The target is a bacterial HicB family antitoxin from a type II toxin-antitoxin system: MTEAQRYPAHVFYSEEDEGFIAIAPDLPGCSAFGDTQEEAVGELRDAIVAWQMAARQAGNPVPEPSQPSSWARRAEMSSAK

The starting binder is a nanobody, numbered sequentially along its chain: EVQLLESGGGEVQPGGSLRLSCAASGFIFRFYDMSWYRQAPGKQREWVSTIFSSGGIKYAESVKGRFTISRDNAKNTLYLQMSSLRAEDTAVYYCAKHPPSGGRIIPGRRAYWGQGTLVTVKP

A model of the two together, with the target as the first chain:
């Protein structure tokens, strides 16, 4: 299992884009698109790697994957800023 | 409704600098890949640079080292800092919004375009 697969993913349909967007809530701005939910999640794995690389180049910390109870609560509250 | 409003274009001498801005609204900016394109008179629209929602950046070879793309997700704004400008950089520059690609450029995907801002590099 790759490190990227350990990050929780949220997937939703976008009427505007006529397809699915997957986001990694632990990594602000980390998102991907696919014509199916499965495709969007697959693309998100690449997006996570790219996010981590950009953060390291900028000298920023890379957040750890959330525990299951954390991301369930975060998703309900829309608390990310 | 998606809106992209470019600004910052103008006339500049060779070797000069300009900073373009694109104010975005009508979508959750941080989730999308954003690009700059340009179109010189009589030519097809040309990709210039992309900044991905993940933070990755790619440039067309013709602008590497001279142009810097950036975004401010808190202000919903995309930027292009242009330096060492040449006559061949004269074009209308367009801001574009793309579905997030996971770090890859996917040409031909549905995109929203701004109205453009004219950059003229005088001979």
């Amino acid at each position: 299992m790759t490190e990227a697969q350990r990050y929780p993913a949220h997937v939703f349909y976008s009427e505007e884009d006529e397809g699915f967007i997957a986001i990694a809530p632990d990594l602000p701005g980390c998102s991907a698109f696919g014509d199916t939910q499965e495709e969007a999640v697959g693309e998100l794995r690449d997006a996570i790697v790219a996010w981590q690389m950009a953060a390291r180049q900028a000298g920023n910390p890379v957040p750890e994957p959330s525990q299951p109870s954390s991301w369930a609560r975060r998703a309900e509250m829309s608390s990310a800023k | 409704e998606v809106q992209l409003l470019e600004s910052g274009g103008g006339e500049v001498q060779p070797g000069g600098s300009l900073r373009l801005s694109c104010a975005a609204s009508g979508f959750i900016f941080r989730f999308y890949d954003m690009s700059w394109y340009r179109q010189a008179p009589g030519k097809q629209r040309e990709w210039v640079s992309t900044i991905f929602s993940s933070g990755g950046i790619k440039y067309a070879e013709s602008v590497k080292g001279r142009f810097t793309i950036s975004r401010d997700n808190a202000k919903n704004t995309l930027y292009l800092q242009m330096s060492s400008l040449r006559a061949e950089d004269t074009a209308v520059y367009y801001c574009a919004k793309h579905p997030p690609s996971g770090g890859r450029i996917i040409p031909g995907r549905r995109a929203y375009w701004g109205q453009g801002t004219l950059v003229t590099v005088k001979p």

The target site comprises strands bearing Phe12, Ile21, Ile23, Ser31 and Phe33, a loop at Gly29 and Cys30, an acidic stretch from Glu16 to Glu18, and a helical face presenting Glu43, Asp46, Ala47, Ala50, Trp51 and Ala54. All structures and outcomes here are computed predictions, not laboratory measurements. Each round makes replacements in the baseline, the best binder so far, which changes only where stated.

## Round 1

Replacing serine 53 with glutamine in CDR2, together with proline 100 to isoleucine in CDR3, weakens predicted binding. Neither this variant nor the start is placed reliably on the target, so contacts cannot explain the difference.

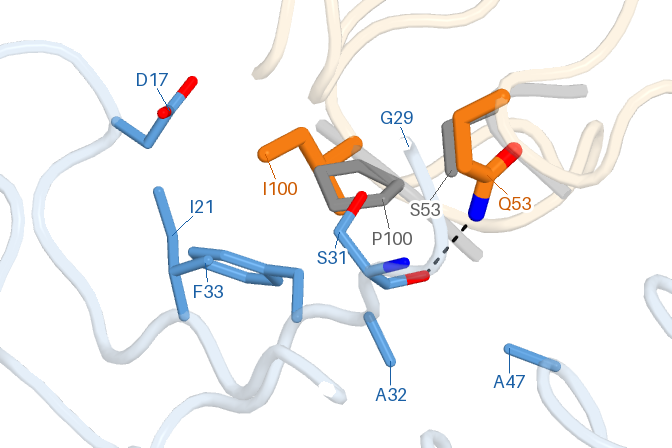
Serine 53 to glutamine and proline 100 to isoleucine near target Ser31 and Phe33, with old side chains gray, new ones orange and target residues blue. Here and below, any dashes link polar atoms that lie close in one sampled model; some don't hold up in repeat predictions, and the text doesn't count them.

## Round 2

Lysine 97 to asparagine with glycine 102 to phenylalanine, both in CDR3, is predicted to be deleterious. The binding geometry remains too uncertain to interpret.

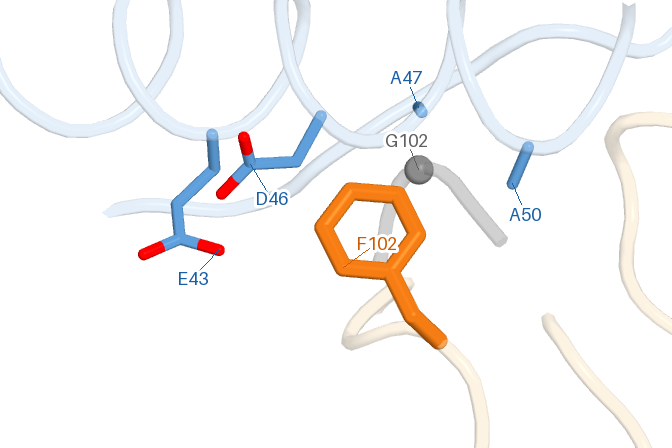
Glycine 102 to phenylalanine near target Asp46 and Ala47, with the old binder superimposed on the new pose.

## Round 3

Arginine 30 to methionine and phenylalanine 31 to tyrosine, in CDR1, give a large predicted gain and enter the baseline. A defined complex emerges, with Met30 against target Pro28. Tyr31 lies on target Ile23, Gly29 and Ser31, making a backbone hydrogen bond with the last. Either replacement, or both, could be responsible.

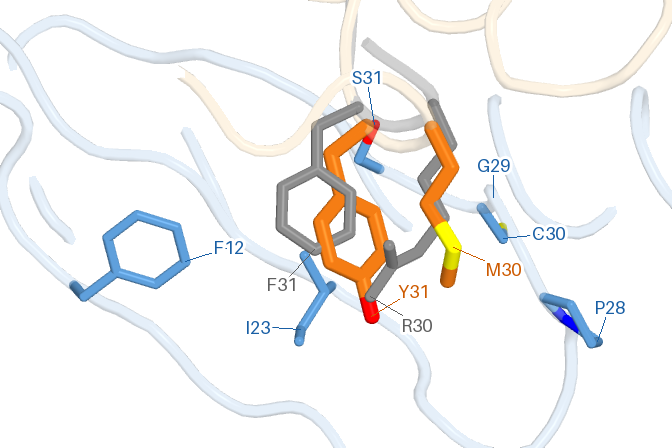
Arginine 30 to methionine and phenylalanine 31 to tyrosine beside target Ile23, Pro28 and Ser31.

## Round 4

With methionine 30 to aspartate and glycine 102 to tyrosine, predicted affinity is much lower. Tyr102 meets target Ala47 and hydrogen-bonds to Asp46, but Asp30 gives up the packing on target Pro28, and binder Ser54 leaves target Trp51. A charge beside nonpolar surface or a bulky ring against the helix could be at fault.

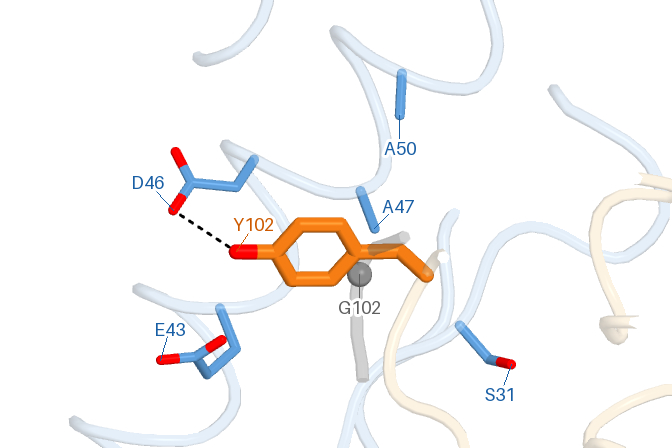
Glycine 102 to tyrosine near target Asp46 and Ala47.

## Round 5

Serine 54 to valine, in CDR2, is predicted to be beneficial and is carried forward. Serine rests only on target Trp51, whereas valine also covers Ala47 and Ala50. Its branched hydrocarbon probably suits this nonpolar helical patch better than a hydroxyl does.

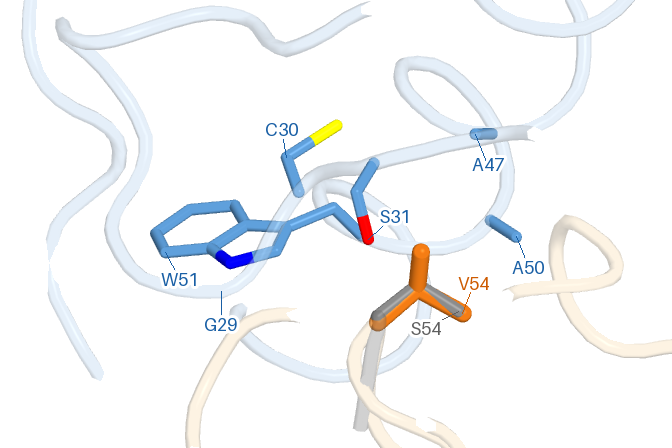
Serine 54 to valine beside target Ala47, Ala50 and Trp51.

## Round 6

Methionine 30 to serine plus tyrosine 31 to asparagine produces a predicted loss. Position 30 makes only glancing contact before and after. Asn31 keeps the backbone bond to target Ser31 but loses Ile23, Gly29 and Cys30, suggesting that side-chain reach matters here.

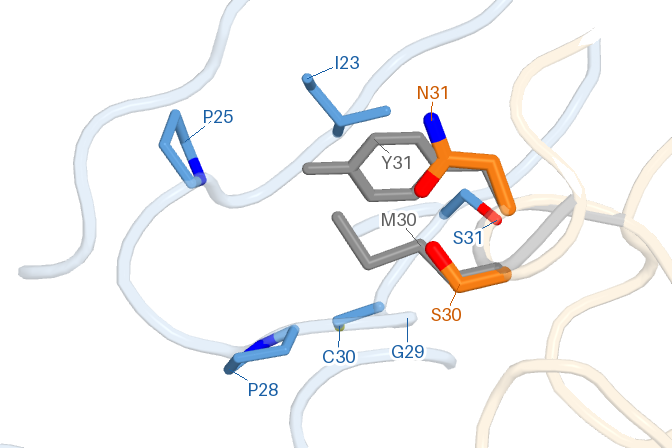
Methionine 30 to serine and tyrosine 31 to asparagine near target Ile23, Gly29 and Ser31.

## Round 7

The variant with valine 54 to serine and lysine 97 to glutamate is expected to be a much weaker binder. Ser54 surrenders target Ala47 and Ala50, undoing round 5. The salt bridges from Lys97 to target Glu16 and Asp17 also vanish, and a negative charge near these acids probably adds to the cost.

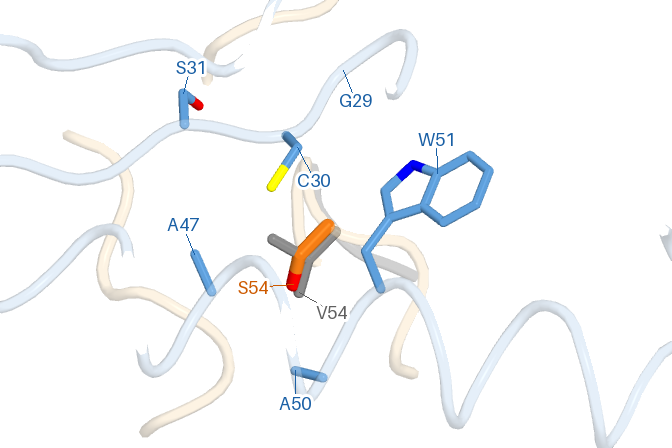
Valine 54 to serine beside target Ala47, Ala50 and Trp51.

## Round 8

Serine 53 to glycine lowers predicted affinity. Ser53 hydrogen-bonds to target Ser31 and the Gly29 backbone, and glycine makes neither bond. A new backbone bond between binder Val54 and target Gly29 apparently does not compensate.

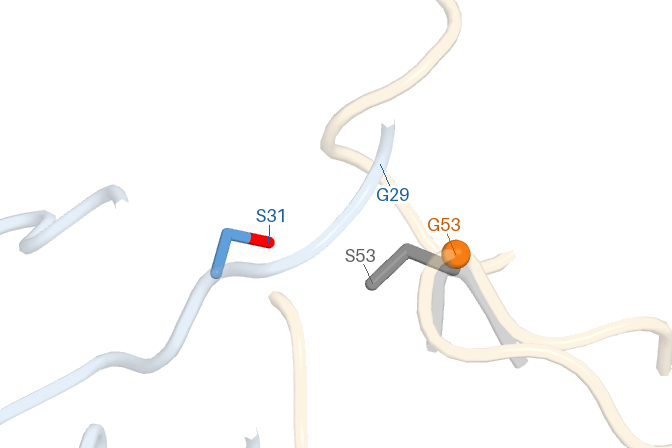
Serine 53 to glycine near target Gly29 and Ser31.

## Round 9

Serine 53 to threonine with lysine 97 to proline brings a large predicted loss. Threonine preserves both hydrogen bonds, which casts suspicion on Pro97. It forfeits the salt bridges and may distort CDR3, since binder Tyr112 also loses its bond to the target Glu16 backbone.

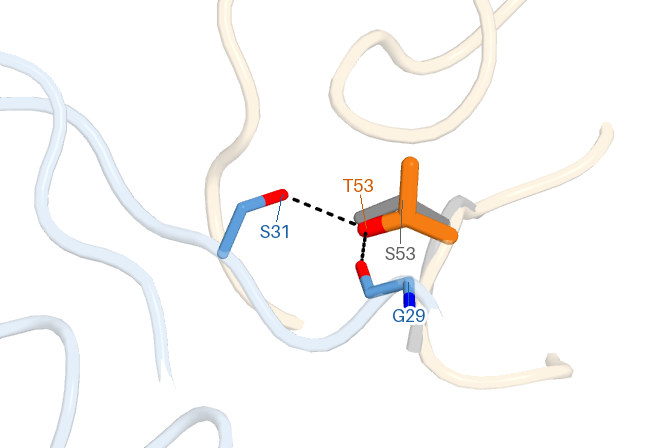
Serine 53 to threonine near target Gly29 and Ser31.

## Round 10

Phenylalanine 52 to glycine, in CDR2, is predicted to be deleterious. Neither residue consistently touches the target, so the effect appears indirect. The ring may support the binding loops, as without it Val54 loses target Ala47 and Tyr112 loses target Glu16, although Arg110 gains contacts.

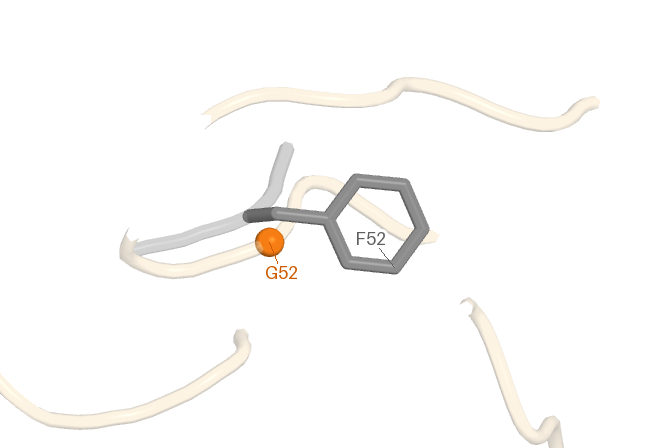
Phenylalanine 52 to glycine, with no target residue close enough to draw.

## Round 11

After tyrosine 31 to histidine and lysine 97 to asparagine, predicted binding is much weaker. Histidine retains most of tyrosine's contacts, whereas Asn97 no longer pairs with target Glu16 and Asp17. The missing positive charge is the likelier cause.

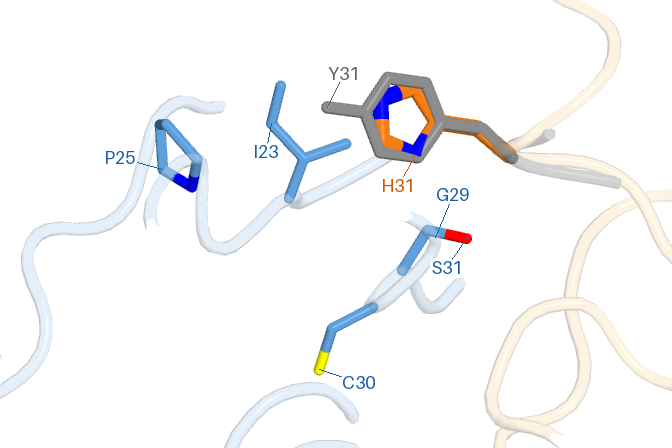
Tyrosine 31 to histidine beside target Ile23, Gly29 and Ser31.

## Round 12

Glycine 56 to isoleucine in CDR2 and arginine 104 to lysine in CDR3 raise predicted affinity, and both join the baseline. Ile56 only grazes target Ala50 and Ala54. Lys104 keeps arginine's salt bridge to target Glu43 and adds one to Asp46, a plausible contribution that this pairing does not isolate.

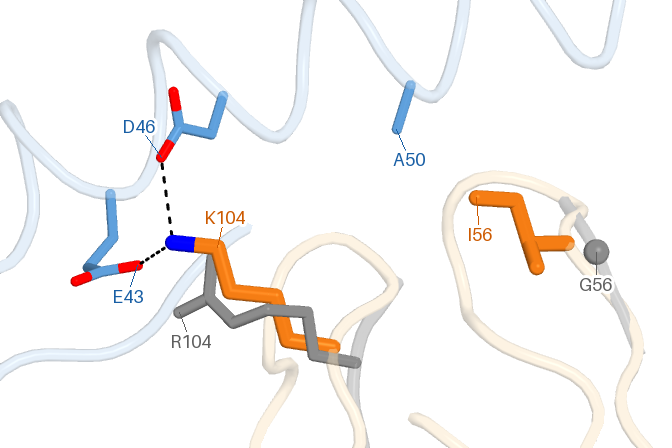
Glycine 56 to isoleucine and arginine 104 to lysine near target Glu43, Asp46 and Ala50.

## Round 13

Methionine 30 to isoleucine is predicted to be neutral, and methionine stays. Isoleucine settles on target Pro28 and Gly29, where methionine merely brushes Gly29, but binder Val54 loses target Cys30. These shifts may cancel.

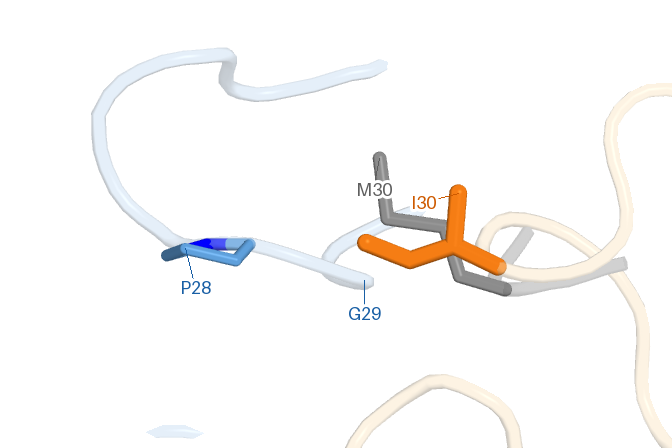
Methionine 30 to isoleucine beside target Pro28 and Gly29.

## Round 14

Serine 53 to tyrosine and isoleucine 56 to methionine make predicted binding far weaker. Tyr53 trades serine's hydrogen bonds for packing against target Gly29, Cys30 and Trp51, while Met56 finds no lasting contact. Binder Val54 loses target Cys30 and Ala47, consistent with crowding by the neighboring ring.

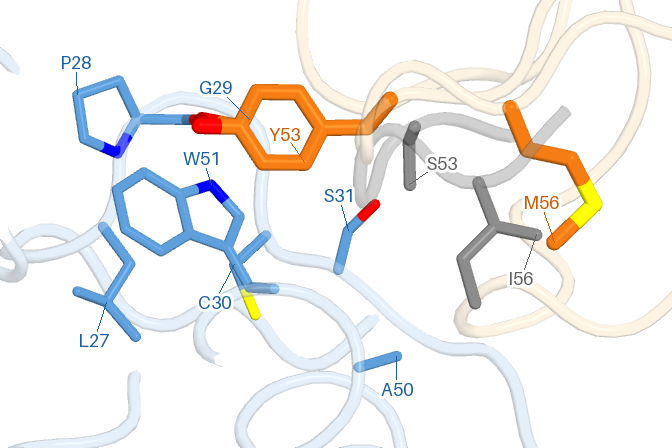
Serine 53 to tyrosine and isoleucine 56 to methionine near target Gly29, Cys30 and Trp51.

## Round 15

Tyrosine 31 to arginine leaves predicted affinity essentially unchanged and is not retained. Arginine keeps the backbone bond to target Ser31 and lies against Phe12 and Ile23, so its long aliphatic stem may substitute for the ring. Binder Ser53 loses its bond to target Ser31 without evident net cost.

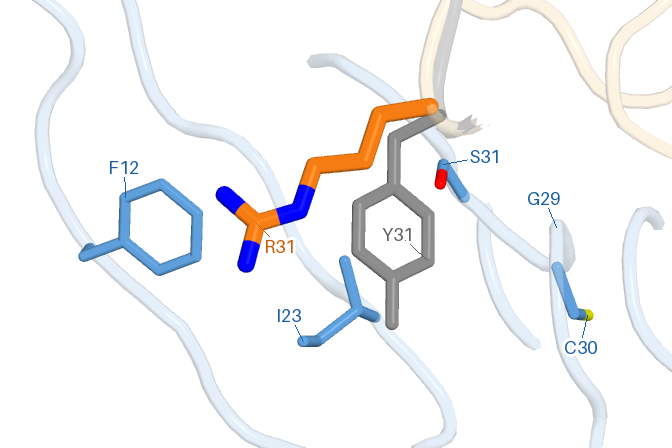
Tyrosine 31 to arginine beside target Phe12, Ile23 and Ser31.

## Round 16

Combining tyrosine 31 to glutamine with lysine 104 to aspartate gives a predicted loss. Gln31 retains the backbone bond but none of the packing. Asp104 loses the salt bridges to target Glu43 and Asp46, which may now repel it. Both replacements could contribute.

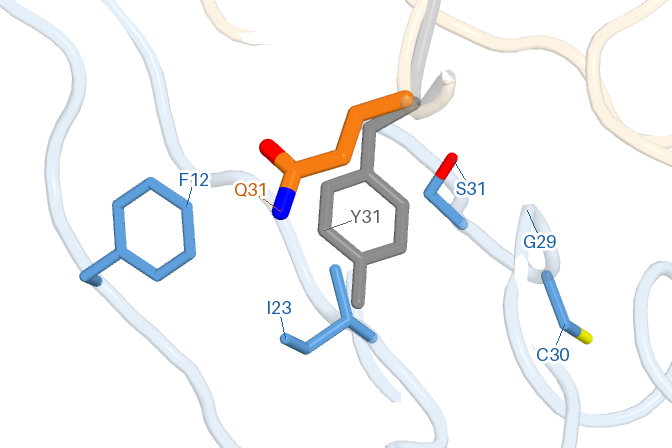
Tyrosine 31 to glutamine near target Ile23, Gly29 and Ser31.

## Round 17

Tyrosine 32 to alanine in CDR1, with glycine 102 to valine, is expected to yield a stronger binder and sets the new baseline. Val102 packs against target Asp46 and Ala47, which glycine scarcely reaches. Ala32 relinquishes target Asp17 and Ile21, and Lys104 loses its salt bridges, while binder Ile28 and Arg109 gain target Phe12 and Phe33, respectively. The new packing may outweigh the losses, though neither replacement is tested alone.

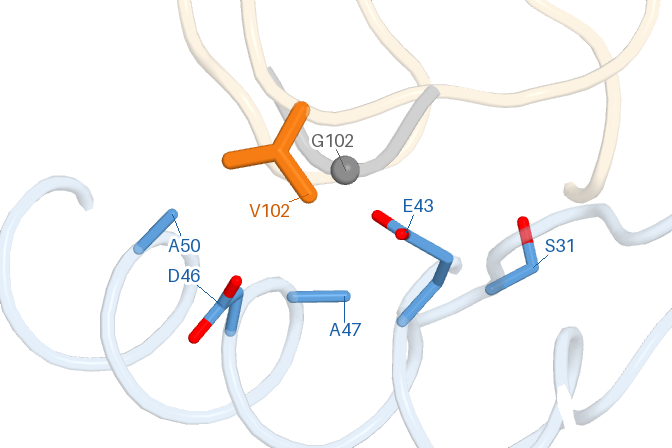
Glycine 102 to valine beside target Asp46 and Ala47.

## Round 18

Glycine 55 to valine in CDR2, with proline 100 to isoleucine, is predicted to be strongly deleterious. The complex is no longer modelled reliably. In the baseline, Gly55 skims target Ala54, while Pro100 sits on target Ile21, Ser31, Ala32 and Phe33 and pairs with the Phe33 backbone. Proline's rigidity or glycine's conformational freedom may be needed to shape these loops.

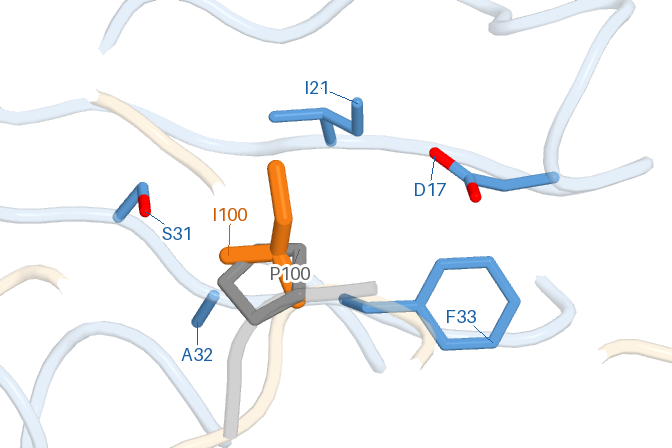
Proline 100 to isoleucine near target Ile21, Ser31 and Phe33.

## Round 19

With tyrosine 31 to phenylalanine and valine 54 to alanine, predicted binding is weaker. Phe31 keeps the ring's packing and adds target Phe12 but loses the backbone bond to Ser31. The binder's shorter Ala54 retains target Trp51 and misses Ala47 and Ala50. Either loss could explain the result.

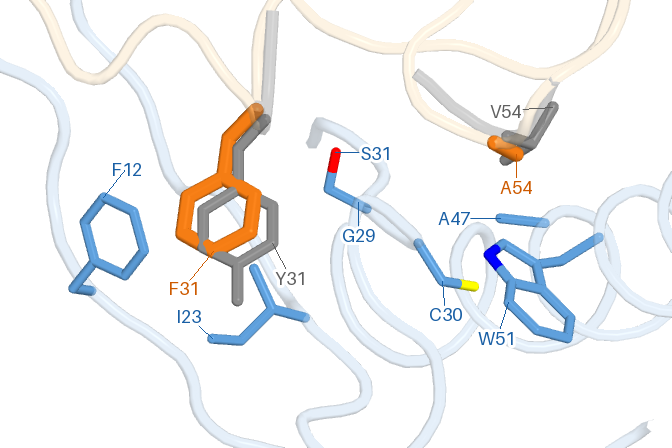
Tyrosine 31 to phenylalanine and valine 54 to alanine near target Ile23, Ser31 and Trp51.

## Overall design and target preferences

The best design is that of round 17, with far stronger predicted binding than the start. It carries Met30, Tyr31, Ala32, Val54, Ile56, Val102 and Lys104: EVQLLESGGGEVQPGGSLRLSCAASGFIFMYADMSWYRQAPGKQREWVSTIFSVGIIKYAESVKGRFTISRDNAKNTLYLQMSSLRAEDTAVYYCAKHPPSVGKIIPGRRAYWGQGTLVTVKP

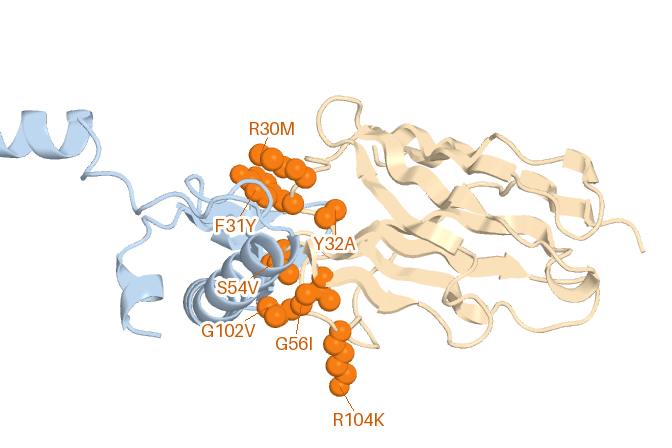
The final complex, with the target pale blue, the binder pale orange and side chains that differ from the start as orange spheres.

Over the target's strands and adjoining loop, the predictions favor a nonpolar side chain at binder position 30, tyrosine or arginine at 31 to combine packing with a backbone bond, a small hydroxyl-bearing residue at 53, and proline at 100. Against the helix they favor compact hydrophobic groups, clearly valine at 54 and more tentatively valine at 102, alongside alanine at 32. The acidic stretch is met by binder Lys97 and Arg110, with support from Tyr112. Every variant lacking Lys97 shows a predicted loss, although each carries a second replacement.

The predictions disfavor glycine at 52 or 53. On the less certain evidence of paired replacements, they also disfavor acidic residues at 30, 97 or 104, amide side chains at 31, bulky rings at 53 or 102, and disturbing Gly55 or Pro100.